Engineer: The target is a bacterial rhodanese domain-containing protein: MTGDISREELKAKMGRGDEFVLVDALSSEHYGSSHLPGATNLPYEFVDEAESLLPDKDAEIVVYCMNVDCEASTEEARELEGMGYRNVRHYAEGKQDWMRAGLPVEGKRASERSRL

The starting binder is a nanobody: EVQLVESGGGLVQPGGSLRLSCAASGFTFGDYAMSWVRQAPGKGLEWIGRIGRLSTPNYNPSLKSLVTISRDNSKNTLYLQMNSLRAEDTATYYCARNAPIAEFSIEALLRSLDYWGQGTTVTVSS

Here is the predicted structure of the unmutated complex.
């Protein structure tokens, strides 16, 4: 349904400064805790709000959630395509894969870990 | 003009269940997300949850085990099913319509509510 994008391709796009929108499909609590650099939060349950956050339906959009078992990003990608977004990619391995590779995240995760 | 009318409130025993309805008119119901909010006596507003145009609900984490939100767009009706009710669930329950949002905190969701019903009262008492 959607075109998949690997961690290495996504990292390369970020390193080159490619123009795209990175979308975190997790809850606002999970997003606030940690998210990939520059990601915008659109939780799957709020996908009907996509036009407020993603006004350009021709933009390249990369959607992710936690890992390969997280259905939210797959379903969000399908809904976005059904709403007319023409260039939706899916980072299926998600935030867990990114963090296990030692790549940086944004959010409160480091602060929250120091408090636990 | 937008009208939202809640019904189904009343007295219920602890552990009981209750289904609230909200009849909507004056707008294209299926084009809007809808929310339930409650206010216990002497307390502030508490957002219960939202159901989007695609009928996917999202709940306040503190109330998720208590409630189910659904909608029937063919009847212009929003529903709130409540189970295992406790005395602390005594409140006035409001139906409200969401304006479009770009931030998904509970505070932002509450600020987005542009039209409200008059509320229906639920009392949970022995």
């Amino acid at each position: 349904m959607t075109g998949d994008i690997s961690r290495e391709e996504l990292k390369a796009k970020m390193g080159r400064g490619d123009e795209f929108v990175l979308v975190d499909a997790l809850s606002s609590e999970h997003y606030g805790s940690s998210h990939l650099p520059g990601a915008t939060n659109l939780p799957y349950e709020f996908v009907d709000e996509a036009e407020s956050l993603l006004p350009d339906k021709d933009a390249e959009i990369v959607v992710y959630c936690m890992n390969v078992d997280c259905e939210a990003s797959t379903e969000e990608a399908r809904e976005l395509e059904g709403m007319g977004y023409r260039n939706v990619r899916h980072y299926a391995e998600g935030k867990q894969d990114w963090m296990r590779a030692g790549l940086p995240v944004e959010g409160k995760r480091a602060s929250e870990r120091s408090r636990l | 003009e937008v009208q939202l009318v809640e019904s189904g409130g009343g007295l219920v025993q602890p552990g009981g269940s209750l289904r609230l309805s909200c009849a909507a008119s004056g707008f294209t119901f299926g084009d809007y997300a809808m929310s339930w909010v409650r206010q216990a006596p002497g307390k502030g507003l508490e957002w219960i949850g939202r159901i989007g145009r695609l009928s996917t609900p999202n709940y306040n984490p503190s109330l998720k085990s208590l409630v189910t939100i659904s909608r029937d767009n063919s009847k212009n009706t929003l529903y709130l099913q409540m189970n295992s009710l406790r005395a602390e669930d005594t409140a006035t329950y409001y139906c409200a319509r969401n304006a479009p949002i770009a931030e998904f905190s509970i505070e932002a969701l509450l600020r987005s509510l542009d039209y409200w019903g008059q509320g229906t009262t639920v009392t949970v008492s022995s």

How does it sit?

Analyst: Its CDR2 and CDR3 loops cover a target loop carrying Y44, E45 and F46, and the acidic helical residues D48 and E49 beside it. In CDR2, binder R50 hydrogen-bonds to the E45 backbone, rests against F46 and forms salt bridges with D48 and E49. In CDR3, binder F104 lies across target L42, P43, F46, E49 and L53, while binder I101 and L109 also meet F46.

Numbering runs sequentially along each chain, without an antibody scheme. All structures and outcomes are computed, not measured, with each effect drawn from a comparison of predicted interfaces.

Engineer: What do the binder edits R53->K and L109->I do?

Analyst: They are predicted to be advantageous, and this variant becomes the current lead. K53 keeps arginine's contacts with target D48 and adds a hydrogen bond to its backbone. I109 touches target F46 as leucine did. This round cannot separate their contributions.

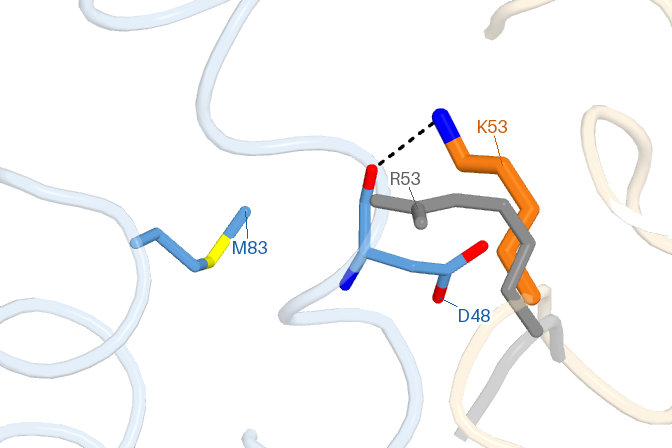
R53->K near target D48 and M83, with the old side chain gray, the new one orange and target residues blue. In every panel, a dashed line is a polar contact in that particular model; the text goes by what most predictions agree on, which may be fewer bonds.

Engineer: And N58->P in CDR2 with F104->L?

Analyst: That pair is predicted to be severely damaging. N58 lay against target E45 and F46, and F104 covered a broad patch, but the variant has no reliable placement, so its contacts are unknown.

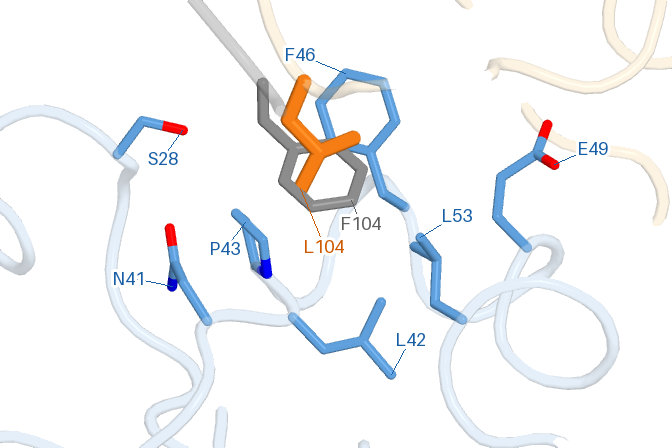
F104->L beside target L42, P43, F46 and L53.

Engineer: What about K53->N with N58->K?

Analyst: The predicted effect is damaging. K58 trades target F46 for Y44 and a salt bridge with E79, and binder L54 and T56 gain contacts with target M83 and E79, respectively. Binder position 53 loses its hold on target D48, however, so new contacts need not mean a better interface.

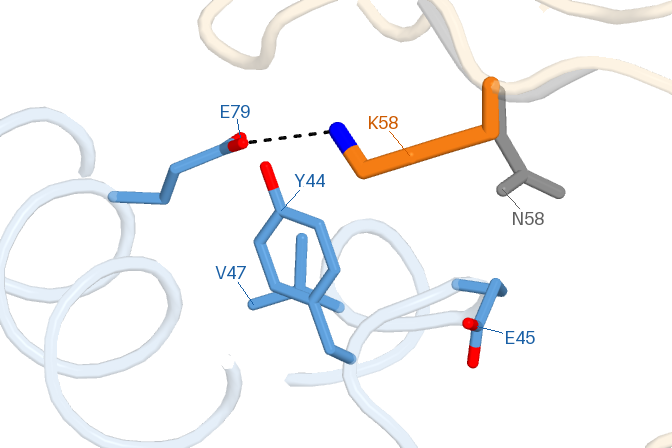
N58->K near target Y44, E45 and E79, with the old binder laid onto the new pose.

Engineer: What does F104->L do alone?

Analyst: It is predicted to be damaging. Leucine still reaches target L42, P43, F46 and L53 but loses E49, and contacts shift elsewhere. The larger aromatic ring probably fills this surface better. The milder outcome also suggests that proline added to the earlier damage.

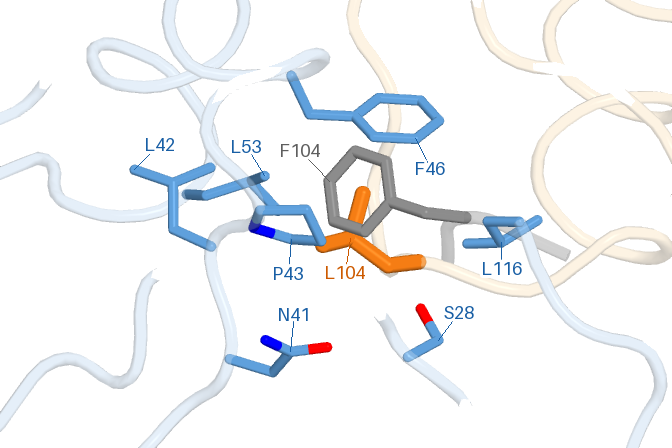
F104->L among target L42, P43, F46 and L53.

Engineer: And A102->T, in CDR3?

Analyst: It is predicted to be tolerated, with no real change, and is not carried forward. Alanine only grazed target L53, whereas threonine settles against target S52 and L53 without evident benefit.

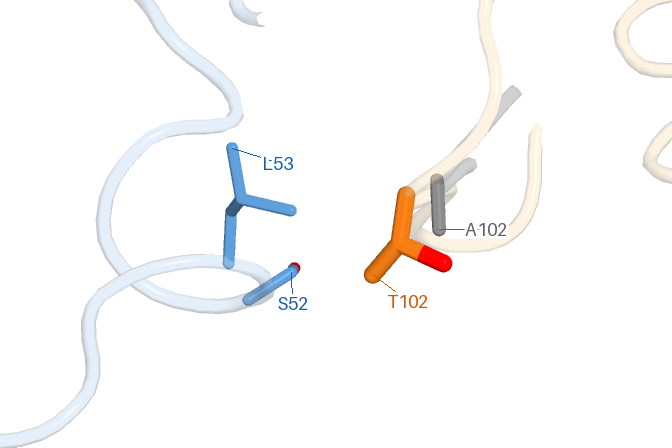
A102->T beside target S52 and L53.

Engineer: How about K53->E with F104->I?

Analyst: Together they are predicted to be highly damaging, and no dependable pose emerges. Glutamate might repel target D48, which lysine contacted, and isoleucine lacks the ring's breadth, but both reasons are inferences.

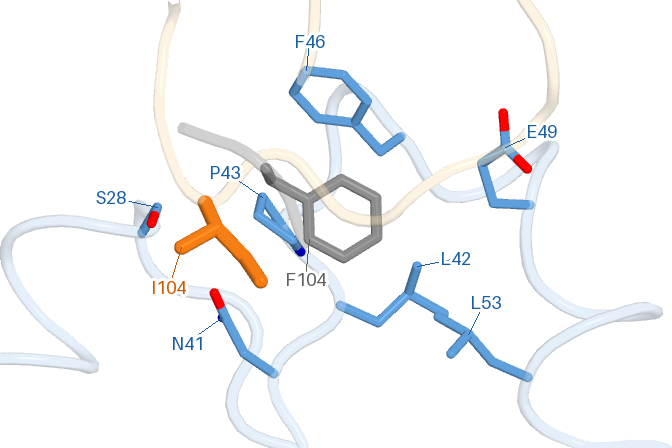
F104->I near target P43, F46 and L53, laid onto the earlier design's pose.

Engineer: And G52->I in CDR2 with F104->V?

Analyst: This round is also predicted to be severely damaging. Binder G52 just brushed target D48, so isoleucine might crowd that spot, while valine offers less surface than phenylalanine. The modelled placement is too uncertain to confirm either idea.

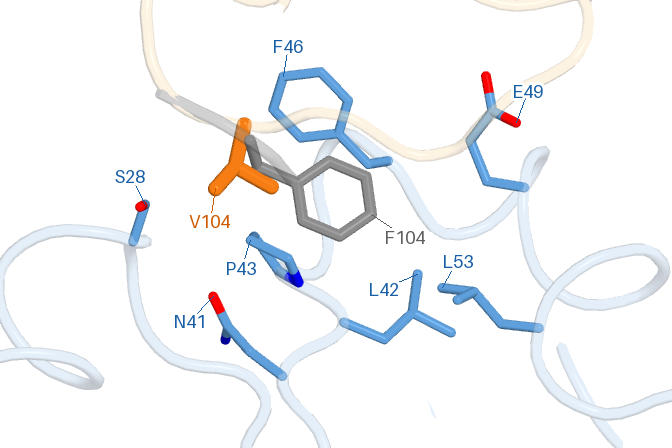
F104->V near target P43, F46 and L53, laid onto the earlier design's pose.

Engineer: What comes of T56->N with I101->N?

Analyst: The pair is predicted to be tolerated, leaving the current lead in place. Where threonine touched target E45, N56 hydrogen-bonds to its backbone and to D48. N101 keeps the backbone hydrogen bond to target E49 but loses the packing against F46 and E49. Gain and loss may cancel.

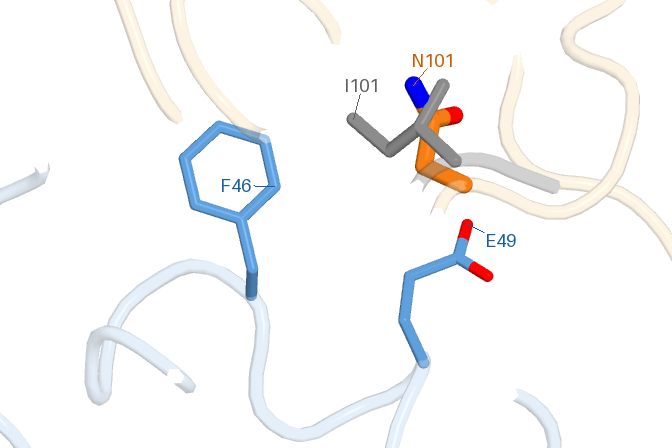
I101->N beside target F46 and E49.

Engineer: And N58->A with S105->T in CDR3?

Analyst: These edits are predicted to be advantageous, and both enter the current lead. A58 meets target E45 and F46 as asparagine did, and T105, like serine, only skims target S28. The contacts do not explain the gain.

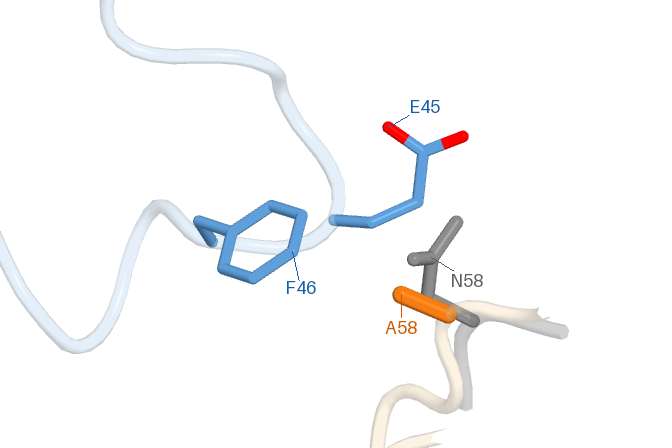
N58->A beside target E45 and F46.

Engineer: What about K53->R with I101->F?

Analyst: The combination is predicted to be damaging. R53 adds a salt bridge with target D48, and F101 retains isoleucine's contacts with target F46 and E49. No lost contact accounts for the result, though the larger ring may fit less comfortably.

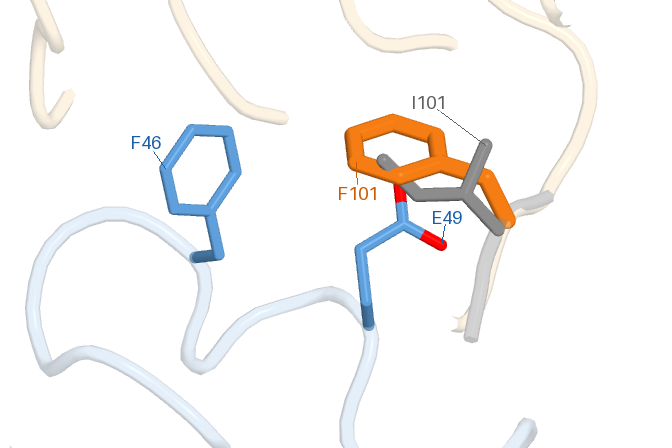
I101->F beside target F46 and E49.

Engineer: How does L54->V in CDR2 fare?

Analyst: It is predicted to be tolerated, with no gain, so leucine stays. The side chain's contact moves from target D48 to V47. Binder T56 picks up target Y44, while binder K53 loses its hydrogen bond to the D48 backbone.

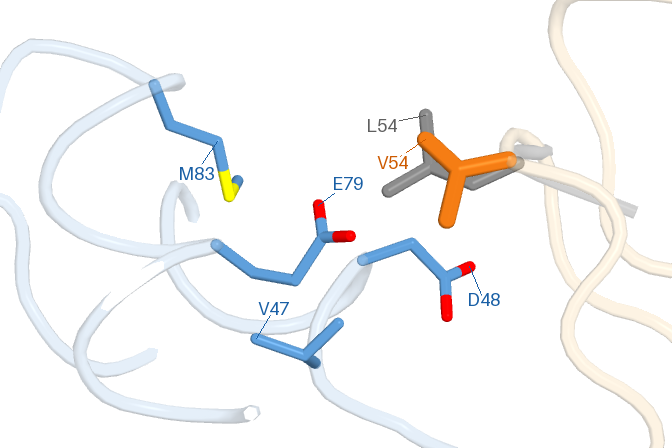
L54->V near target V47 and D48.

Engineer: And T56->I?

Analyst: This edit is predicted to be advantageous and joins the current lead. Isoleucine keeps threonine's contact with target E45 and extends to Y44, although binder K53 loses its hydrogen bond to the target D48 backbone. More nonpolar surface against the tyrosine ring is a plausible reason.

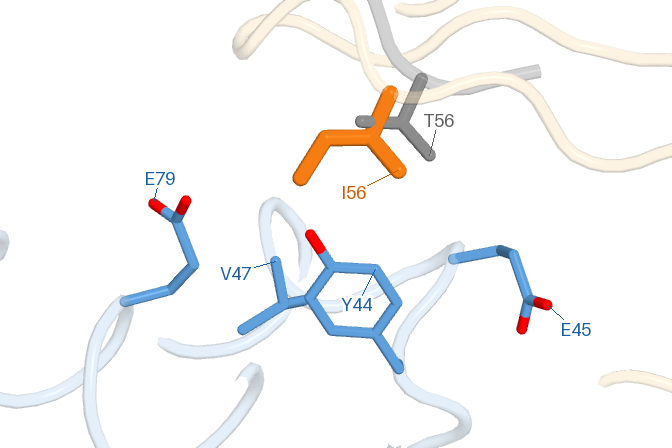
T56->I near target Y44 and E45.

Engineer: What happens with L54->F and F104->T?

Analyst: They are predicted to be damaging. F54 spreads from target D48 to V47 and M83. T104 hydrogen-bonds to target N41 and still touches P43 and F46, but gives up L42, E49 and L53. That lost coverage probably outweighs the additions.

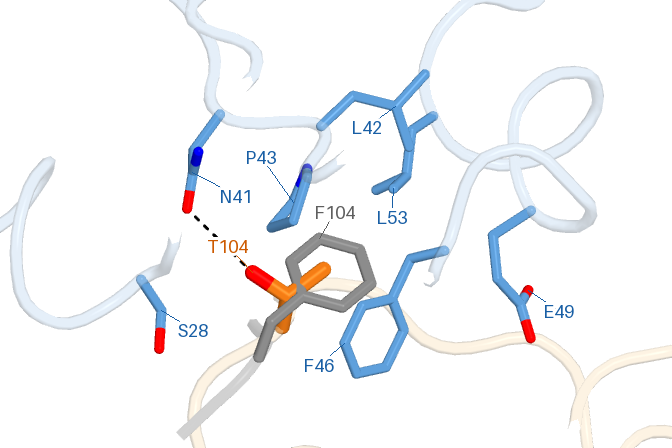
F104->T near target N41, P43, F46 and L53.

Engineer: And P57->I in CDR2 with I109->V?

Analyst: As a pair they are predicted to be tolerated, about level with the current lead, and neither is kept. Binder position 57 hardly reaches target E45 either way, and the smaller valine still meets target F46.

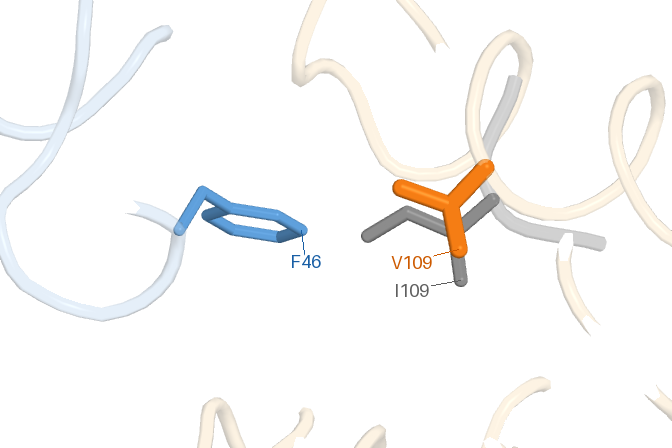
I109->V beside target F46.

Engineer: What does K53->R do by itself?

Analyst: Arginine is predicted to be tolerated, without improvement, so lysine stays. It remains against target D48, adding a hydrogen bond to that backbone and a salt bridge with target E51. This points toward I101->F as the problem in their shared round, although the current lead has changed since.

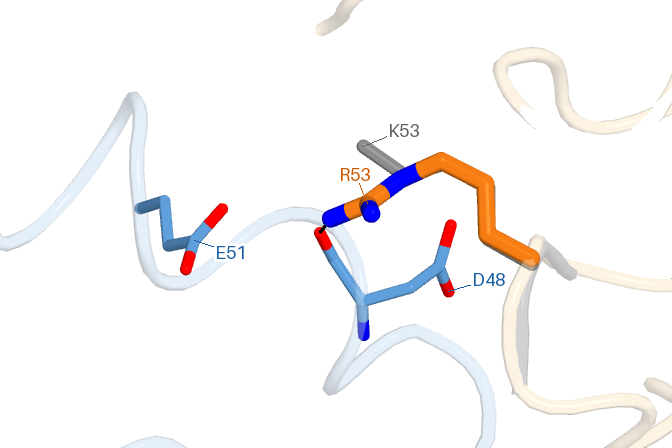
K53->R near target D48 and E51.

Engineer: How about A33->F in CDR1 with A102->V?

Analyst: The prediction is strongly damaging. Both alanines were marginal contacts, whereas F33 presses against target D48 and E49, and V102 against target L53. Meanwhile binder R50 loses its hydrogen bond to target E45, and binder F104 loses target L53. The added bulk seems to displace existing interactions.

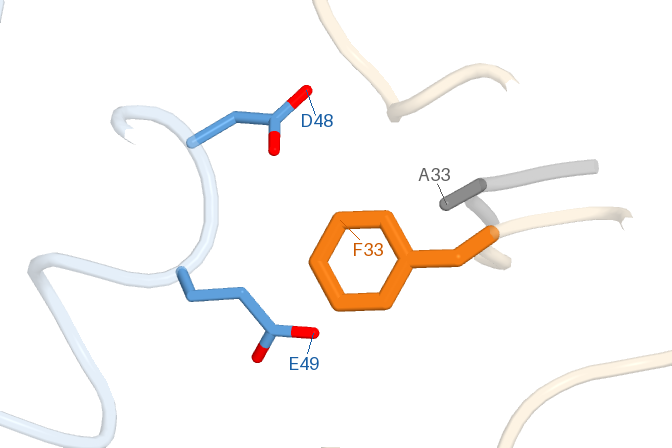
A33->F beside target D48 and E49.

Engineer: And R50->S with I101->R?

Analyst: These are predicted to be severely damaging. R101 keeps isoleucine's contacts and adds a salt bridge with target E49, but S50 makes no lasting contact. Losing arginine's network across target E45, F46, D48 and E49 is the likely cause, though no variant isolates it.

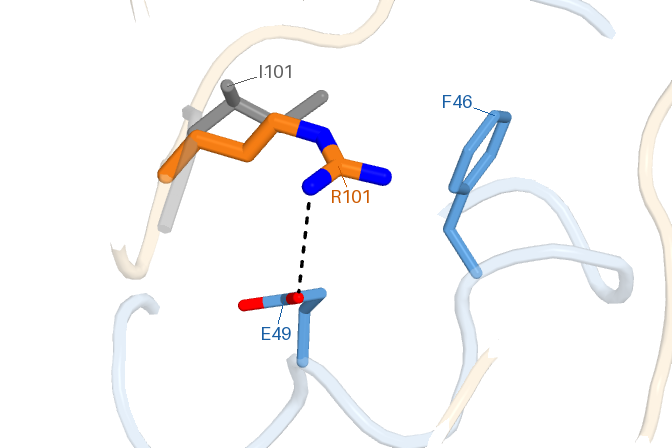
I101->R beside target F46 and E49.

Engineer: What about A58->N with I101->E?

Analyst: A highly damaging effect is predicted. N58 touches target E45 and F46 as alanine did. E101 keeps its backbone hydrogen bond to target E49 but no longer nestles against F46 and E49. Asparagine lost that packing too, in a tolerated pair, so negative charge beside E49 may be the greater problem.

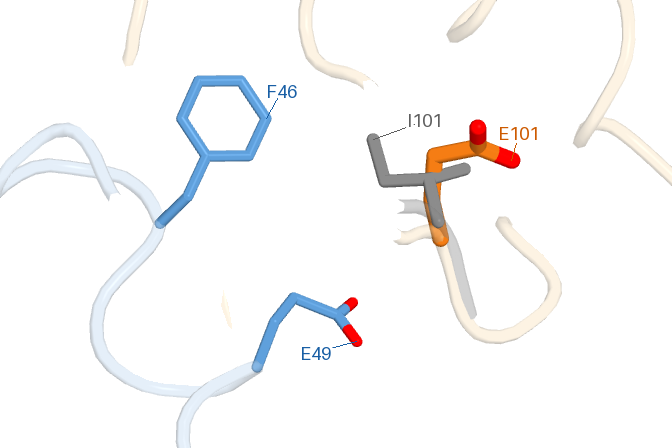
I101->E beside target F46 and E49.

Engineer: Which design ranks best overall?

Analyst: The one carrying R53->K, T56->I, N58->A, S105->T and L109->I. It is predicted to be far better than the start, with a confidently modelled interface.

Its sequence is: EVQLVESGGGLVQPGGSLRLSCAASGFTFGDYAMSWVRQAPGKGLEWIGRIGKLSIPAYNPSLKSLVTISRDNSKNTLYLQMNSLRAEDTATYYCARNAPIAEFTIEAILRSLDYWGQGTTVTVSS

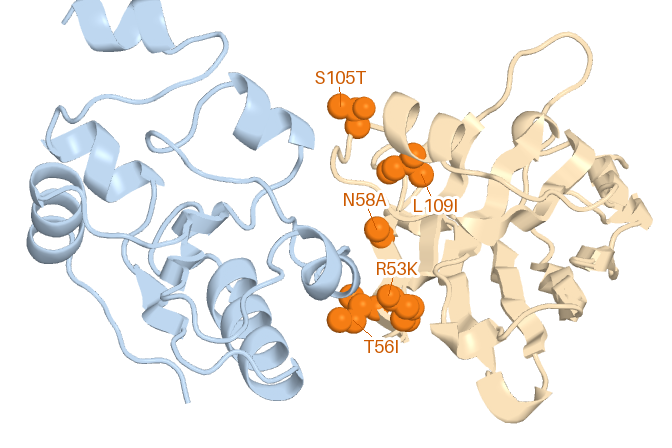
The final complex, with the target pale blue, the binder pale orange and side chains that differ from the start as orange spheres.

Engineer: So what does this target want from a binder?

Analyst: The predictions favor nonpolar cover around target F46 and positive charge facing target D48 and E49. Binder R50 and F104 appear to carry the interface, the arginine bridging the acids and the aromatic ring spanning the patch from target N41 to L53. Every variant replacing either fared worse, although only F104->L was isolated.

Around them, the favored binder has isoleucine at 56 against target Y44, isoleucine at 101 and an aliphatic side chain at 109 against target F46, and alanine at 58 paired with threonine at 105. Lysine or arginine suits binder position 53, and leucine or valine suits 54.

On the weaker evidence of paired edits, the predictions favor keeping acidic residues away from binder positions 53 and 101, proline away from 58, and extra bulk away from 33 and 52.